The starting design is a nanobody modelled against a BrnT family toxin, where it sits across a strand and a neighbouring helix. Nobody has measured binding here: every structure and outcome comes from a predictive model.

Target: MLYIEELIWDERNIEHIAMHTISRDEVEEVCYSEPLVRRARNELLAVYGQTESGRYLMVFLARRGRGIYYPVTARNMVDSERKAYHRAKGR

Starting design: EVQLAESGGGLVEPGGSLRLSCAASGRTEEIRRSGWGRQAPGKQRELVATISNSGSTNYVDSVKGRFTISRDNAKNTVYLQMNSLKPEDTAVYYCNAITRFSNGRSRMSWGQGTQVTVSS

In silico complex, binder last:
Amino acid sequence: MLYIEELIWDERNIEHIAMHTISRDEVEEVCYSEPLVRRARNELLAVYGQTESGRYLMVFLARRGRGIYYPVTARNMVDSERKAYHRAKGR
Amino acid sequence: EVQLAESGGGLVEPGGSLRLSCAASGRTEEIRRSGWGRQAPGKQRELVATISNSGSTNYVDSVKGRFTISRDNAKNTVYLQMNSLKPEDTAVYYCNAITRFSNGRSRMSWGQGTQVTVSS
């Protein structure tokens, strides 16, 4: 399981993620809620989870150090991703 | 920085109850979420329950209906009421908090833990 000790936020990534109608709080809800983690292209990690309100998100993290990550972008899961997420979580 | 101190652990028979407490001190205004995790011997730490600043709660399936997380903001204290305890609940229980700093970092902190043992 990925250990996320710290997340780094700046104006750039907050604004970029907000363009997808996703808040910093929602990203953290996903990252700290026992997410499913997969490797993605460009050395990113794809982090799958649900927000407290039940939104299905995919968050892309760039590594900035041991346990330290920078959220690059986030979006809603598509249907196939939600189904795969539920199969992996046994739900 | 935030300091977390757990208390309330102990030895209890199956079916019994315990209430854990987590007192937060320091820069407690930076806390955005609080929770409890647990670690059984030889296993990885797992999340148990969380509570947000808005009061929304979440539980892992294995404790739903038996455990209740709550918060007293005046005391900066988070509680875990554990009912219908089973031997598989035996673990060190850790309080956690997610804090947000003004420099844009968010960090998860853990307390030092309190032992819960469920045995006949």

Numbering runs sequentially along each chain, without an antibody scheme. The binder's CDR3 pairs backbone to backbone with the target's Glu5, Leu7 and Trp9, and its arginines meet the target's Glu6, Asp25 and Glu28. CDR1 lies by the helix, and CDR2 reaches the target's Glu52. Each design is compared with the incumbent, the best so far.

## Design 1: position 104

Swapping CDR3 glycine 104 to aspartate alters a residue whose backbone hydrogen-bonds to the target's Trp9. Predicted affinity is essentially unchanged, so the incumbent stays. The bond survives, and the binder's Ser106 gains one to the target's Tyr32, with no clear benefit.

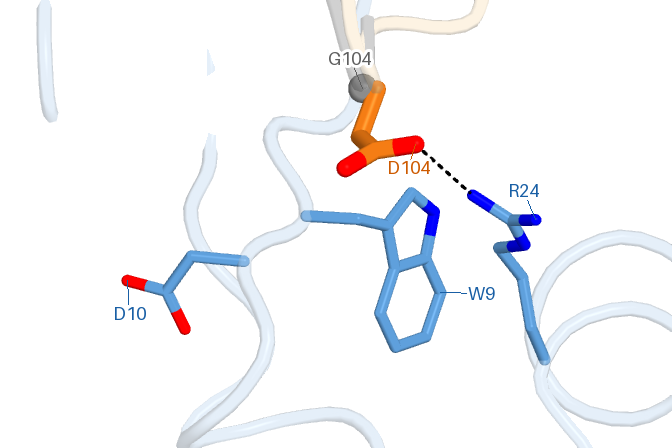
Glycine 104 (gray, old) to aspartate (orange, new), with the target's Trp9, Asp10 and Arg24 (blue). Dashes in these pictures mark polar contacts in a single prediction; the text counts only contacts that most of the models share.

## Design 2: position 29

In CDR1, glutamate 29 to aspartate shortens a side chain with no steady target contact. This design outperforms in silico and becomes the incumbent. Asp29 also makes no lasting contact, and the binder's Arg32 loses its salt bridge to the target's Asp25, so the contacts leave the gain unexplained.

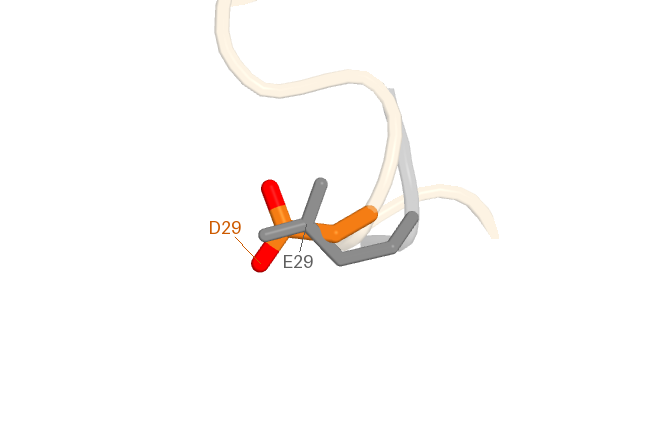
Binder glutamate 29 to aspartate, with no target residue near enough to draw.

## Design 3: position 104

Glycine 104 to valine adds a branched side chain where the backbone bonds to the target's Trp9. Predicted affinity decreases. The bond persists, so the cost may lie in loop shape: valine allows fewer backbone conformations than glycine or aspartate.

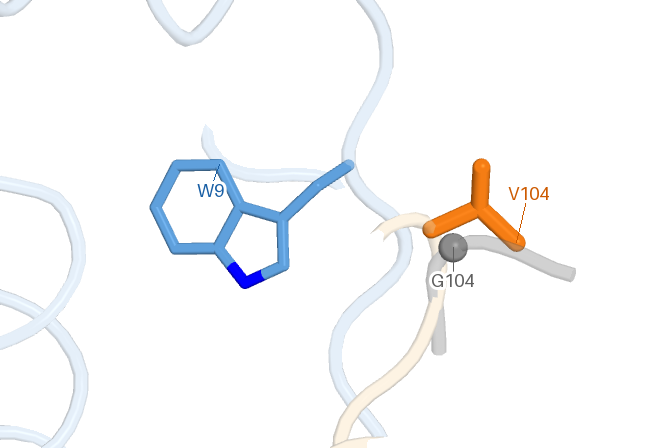
Glycine 104 to valine, beside the target's Trp9.

## Design 4: position 100

CDR3 Arg100 forms salt bridges with the target's Asp25 and Glu28 while lying against the like-charged Arg24. Swapping arginine 100 to lysine is predicted to diminish binding. The bridges remain, though the packing with Arg24 goes. Arginine's broad, flat guanidinium may suit this cluster better than lysine's compact amine.

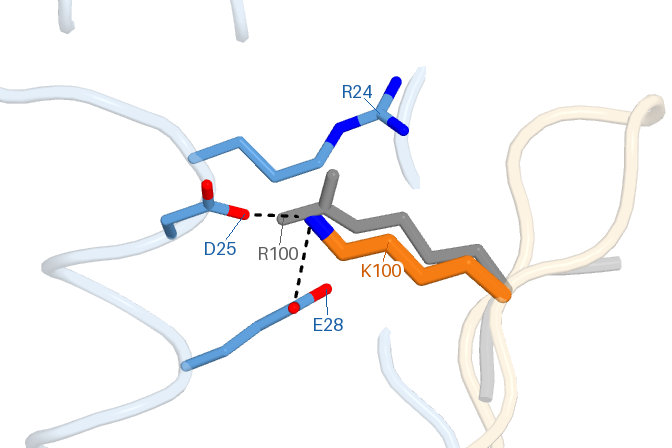
Arginine 100 to lysine, among the target's Arg24, Asp25 and Glu28.

## Design 5: position 104

Glycine 104 to serine places a small polar group at the backbone link to the target's Trp9. The design underperforms in silico. That link holds, and the binder's Asn103 adds a backbone hydrogen bond to the target's Arg24. Perhaps the loop needs a turn that glycine and aspartate adopt more readily.

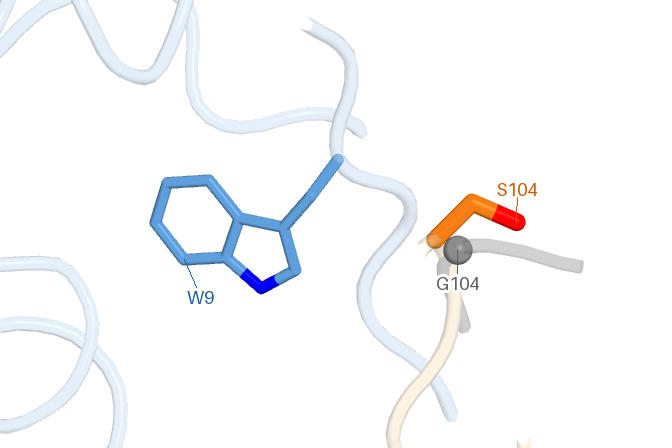
Glycine 104 to serine, next to the target's Trp9.

## Design 6: position 98

CDR3 Ile98 rests on the target's Tyr32. With isoleucine 98 to glutamine, predicted affinity is lower. Gln98 still meets the ring, and the binder's Arg32 regains its bridge to the target's Asp25, but a polar amide is probably a poorer partner here than a hydrocarbon.

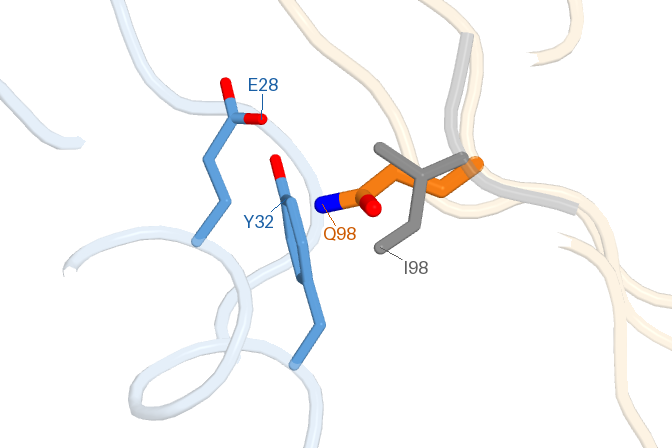
Isoleucine 98 to glutamine, with the target's Glu28 and Tyr32.

## Design 7: position 108

Methionine 108 to glutamine replaces another CDR3 residue lying against the target's Tyr32. Predicted affinity increases greatly, making this the incumbent. Gln108 keeps the ring contact, hydrogen-bonds to the backbone of the target's Ile4, and restores the starting backbone pairing with Glu5. The binder's Arg33 also bonds to the backbone of the target's Tyr32. The amide likely anchors this end of the paired strand as methionine cannot.

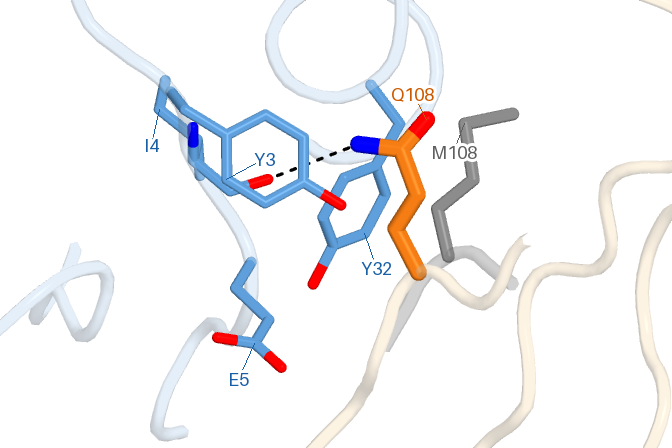
Methionine 108 to glutamine, with the target's Tyr3, Ile4, Glu5 and Tyr32.

## Design 8: position 56

CDR2 Ser56 has no steady target contact in the incumbent. Swapping serine 56 to arginine leaves predicted affinity about level and is not kept. Arg56 only grazes the target's Glu52, so the opposite charges apparently never pair usefully.

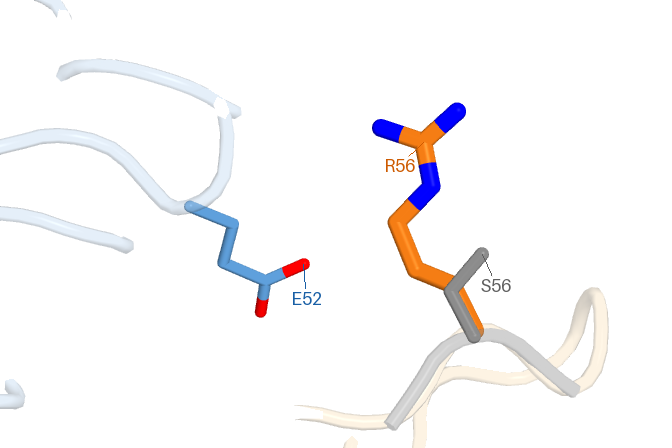
Serine 56 to arginine, near the target's Glu52.

## Design 9: position 58

Asparagine 58 to phenylalanine enlarges a CDR2 residue that just brushes the target's Glu52. The design performs comparably in silico, and the incumbent stands. Phe58 leans on Glu52, and the binder's Thr50 hydrogen-bonds to it. The binder's Arg33 trades its bond to the target's Tyr32 backbone for a salt bridge with the target's Glu29, so gains and losses may cancel.

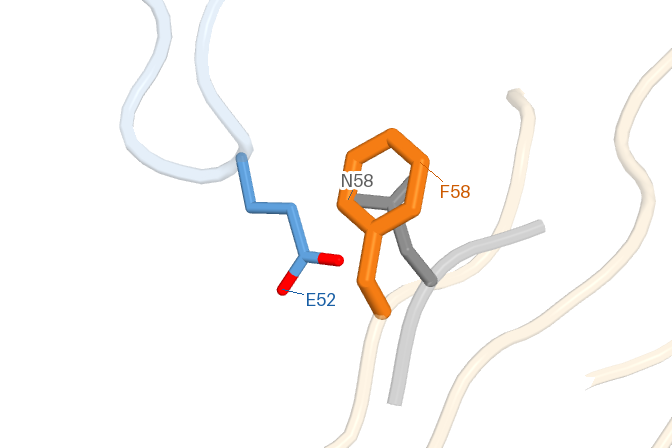
Asparagine 58 to phenylalanine, by the target's Glu52.

## Design 10: position 106

CDR3 Ser106 pairs with the backbone of the target's Leu7 and hydrogen-bonds to Glu28 and Tyr32. After swapping serine 106 to aspartate, predicted affinity is far lower. Asp106 gains bonds to the target's Trp9 and Arg24, and the binder's Arg32 bridges to the target's Glu28. However, a like charge replaces the hydroxyl's bond to Glu28, which probably outweighs these gains.

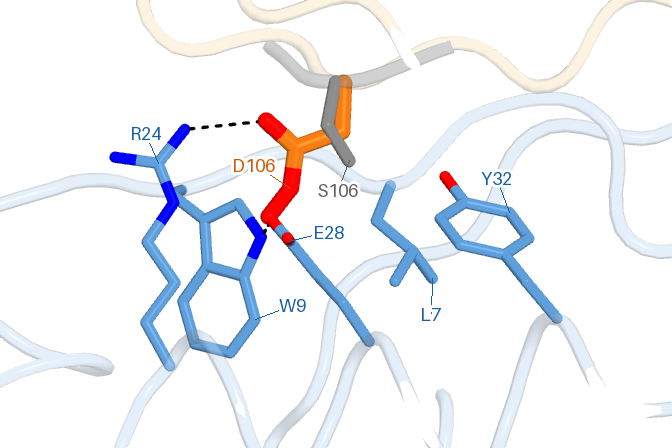
Serine 106 to aspartate, among the target's Leu7, Trp9, Arg24, Glu28 and Tyr32.

## Design 11: position 106

Serine 106 to valine removes the hydroxyl that bonds to the target's Glu28 and Tyr32. This is predicted to diminish binding sharply. Val106 keeps the pairing with Leu7 but merely presses against Glu28 and Tyr32, likely leaving their polar groups unsatisfied. New CDR2 contacts with the target's Glu52 do not compensate.

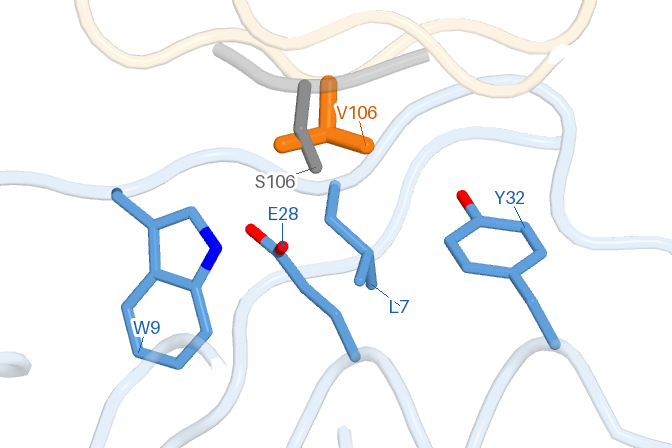
Serine 106 to valine, with the target's Leu7, Trp9, Glu28 and Tyr32.

## Design 12: position 107

Arginine 107 to glutamate reverses a CDR3 charge that lies along the target's Glu6 and forms a salt bridge with it. Predicted affinity decreases. The bridge disappears and Glu107 sits near the target's Glu5, so repulsion from this acidic stretch is a plausible cause.

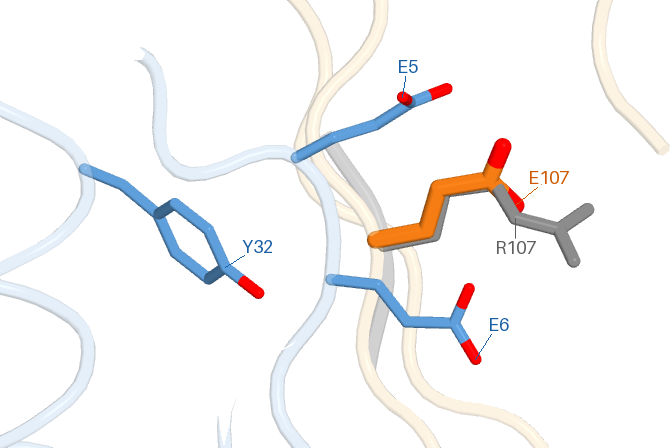
Arginine 107 to glutamate, with the target's Glu5, Glu6 and Tyr32.

## Design 13: position 106

Serine 106 to leucine puts a bulky hydrocarbon at the residue linking the target's Leu7, Glu28 and Tyr32. The design underperforms heavily in silico. The binder adopts another pose, with Leu106 against the target's Glu28 and Glu29 and no longer paired with Leu7. The original niche is probably too tight and polar.

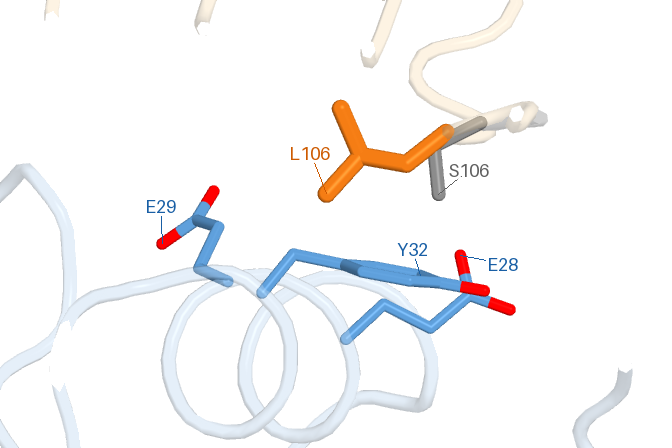
Serine 106 to leucine, with the old binder overlaid on the new pose and the target's Glu28, Glu29 and Tyr32.

## Design 14: position 100

Arginine 100 to lysine returns, now alongside Gln108, at the contact with the target's Arg24, Asp25 and Glu28. Again predicted affinity is lower. This time Lys100 keeps all those contacts, and others appear elsewhere, so lost packing cannot be the whole explanation. Guanidinium geometry remains a plausible one.

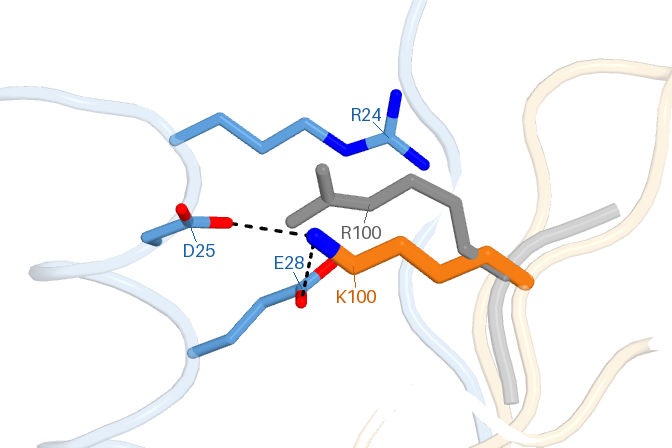
Arginine 100 to lysine, facing the target's Arg24, Asp25 and Glu28.

## Design 15: position 106

Serine 106 to glycine deletes the side chain that bonds to the target's Glu28 and Tyr32. Predicted affinity decreases steeply. The model finds no reliable placement for the binder, so contacts cannot be read, but smallness alone seems insufficient here.

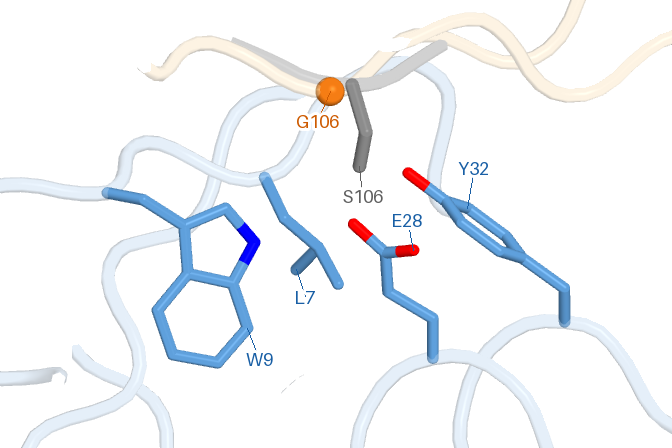
Serine 106 to glycine, with the target's Leu7, Trp9, Glu28 and Tyr32.

## Design 16: position 33

CDR1 Arg33 hydrogen-bonds to the backbone of the target's Tyr32. With arginine 33 to tyrosine, the design underperforms in silico. Tyr33 bonds to the target's Glu29 instead, presumably a poor exchange for the backbone bond and a positive charge near an acidic helix.

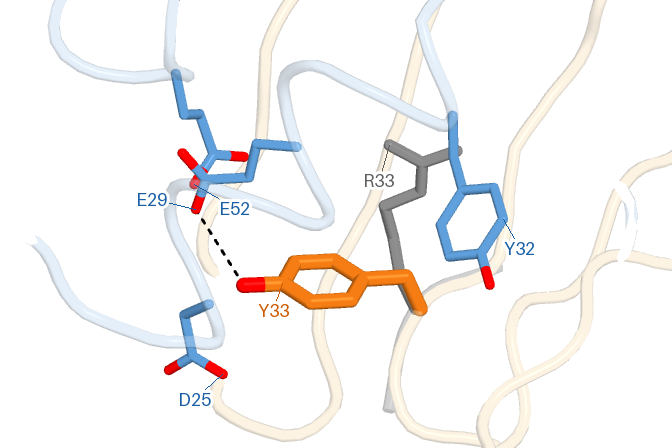
Arginine 33 to tyrosine, with the target's Asp25, Glu29, Tyr32 and Glu52.

## Design 17: position 32

Arginine 32 to tyrosine changes a CDR1 residue that only skims the target's Asp25. The swap is predicted to boost binding and joins the incumbent. The new tyrosine hydrogen-bonds to Asp25, while the binder's Asn58 and Arg107 settle against the target's Glu52 and Glu5, respectively. A stiff ring may position its donor more dependably than a flexible arginine.

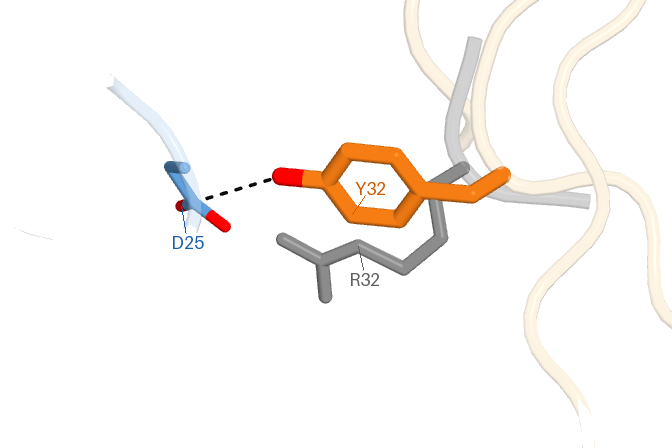
Binder arginine 32 to tyrosine, beside the target's Asp25.

## Design 18: position 106

Serine 106 to aspartate is revisited on the updated incumbent, where the serine still bonds to the target's Leu7, Glu28 and Tyr32. Predicted affinity is much lower. Asp106 bonds to the target's Leu7, Trp9, Arg24 and Tyr32, yet again crowds Glu28 with like charge. Every replacement with a readable pose loses the hydrogen bond to Glu28, suggesting that it is central.

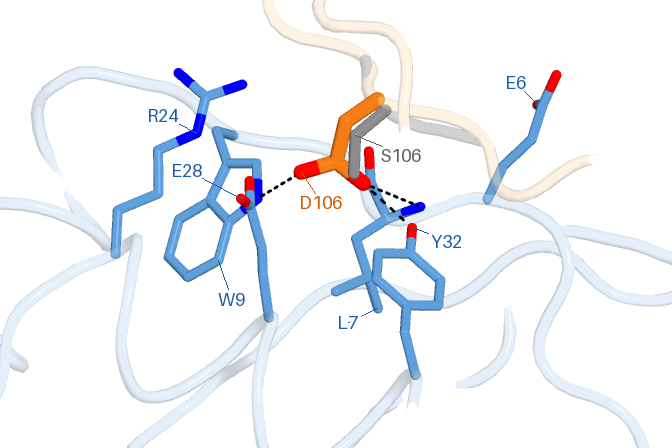
Serine 106 to aspartate, with the target's Glu6, Leu7, Trp9, Arg24, Glu28 and Tyr32.

## Design 19: position 104

Glycine 104 to proline rigidifies the backbone that bonds to the target's Trp9. The design underperforms by a wide margin in silico. Pro104 keeps the bond and nestles against Trp9, but the binder's Leu47 and Arg107 lose contact with the target's Ser33 and Glu5, respectively. Proline's ring probably strains the loop.

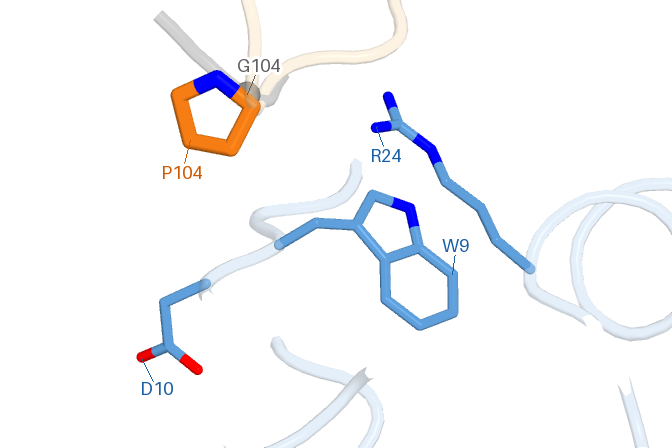
Glycine 104 to proline, with the target's Trp9, Asp10 and Arg24.

## What the target wants

Design 17 is the best overall, carrying glutamate 29 to aspartate, arginine 32 to tyrosine and methionine 108 to glutamine. Its modelled interface is confident, and its predicted affinity is far higher than the starting design's.

Final design: EVQLAESGGGLVEPGGSLRLSCAASGRTDEIYRSGWGRQAPGKQRELVATISNSGSTNYVDSVKGRFTISRDNAKNTVYLQMNSLKPEDTAVYYCNAITRFSNGRSRQSWGQGTQVTVSS

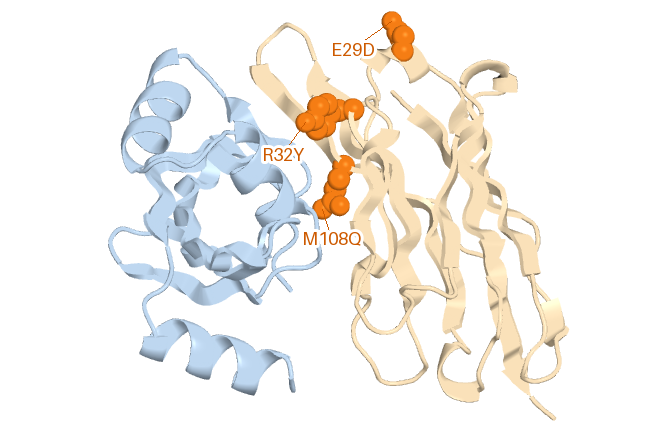
The final complex, with the target pale blue, the binder pale orange and the changed side chains as orange spheres.

The predictions favor a CDR3 that pairs with the target's backbone at Glu5, Leu7 and Trp9. It needs serine's small hydroxyl at 106 for the target's Glu28 and Tyr32, glutamine's amide at 108 for the Ile4 backbone, and hydrophobic isoleucine at 98 against the Tyr32 ring. Arginine is preferred at 100 for the target's Asp25 and Glu28, and at 107 for Glu6. Position 104 suits glycine and tolerates aspartate.

In CDR1, the predictions favor tyrosine at 32 for the target's Asp25, arginine at 33 for the target's Tyr32 backbone and, for unclear reasons, aspartate at 29. The CDR2 swaps near the target's Glu52 offer little.

In these models, the things to avoid are acids at 106 or 107, hydrophobic side chains or glycine at 106, lysine at 100, glutamine at 98, tyrosine at 33, and valine, serine or especially proline at 104.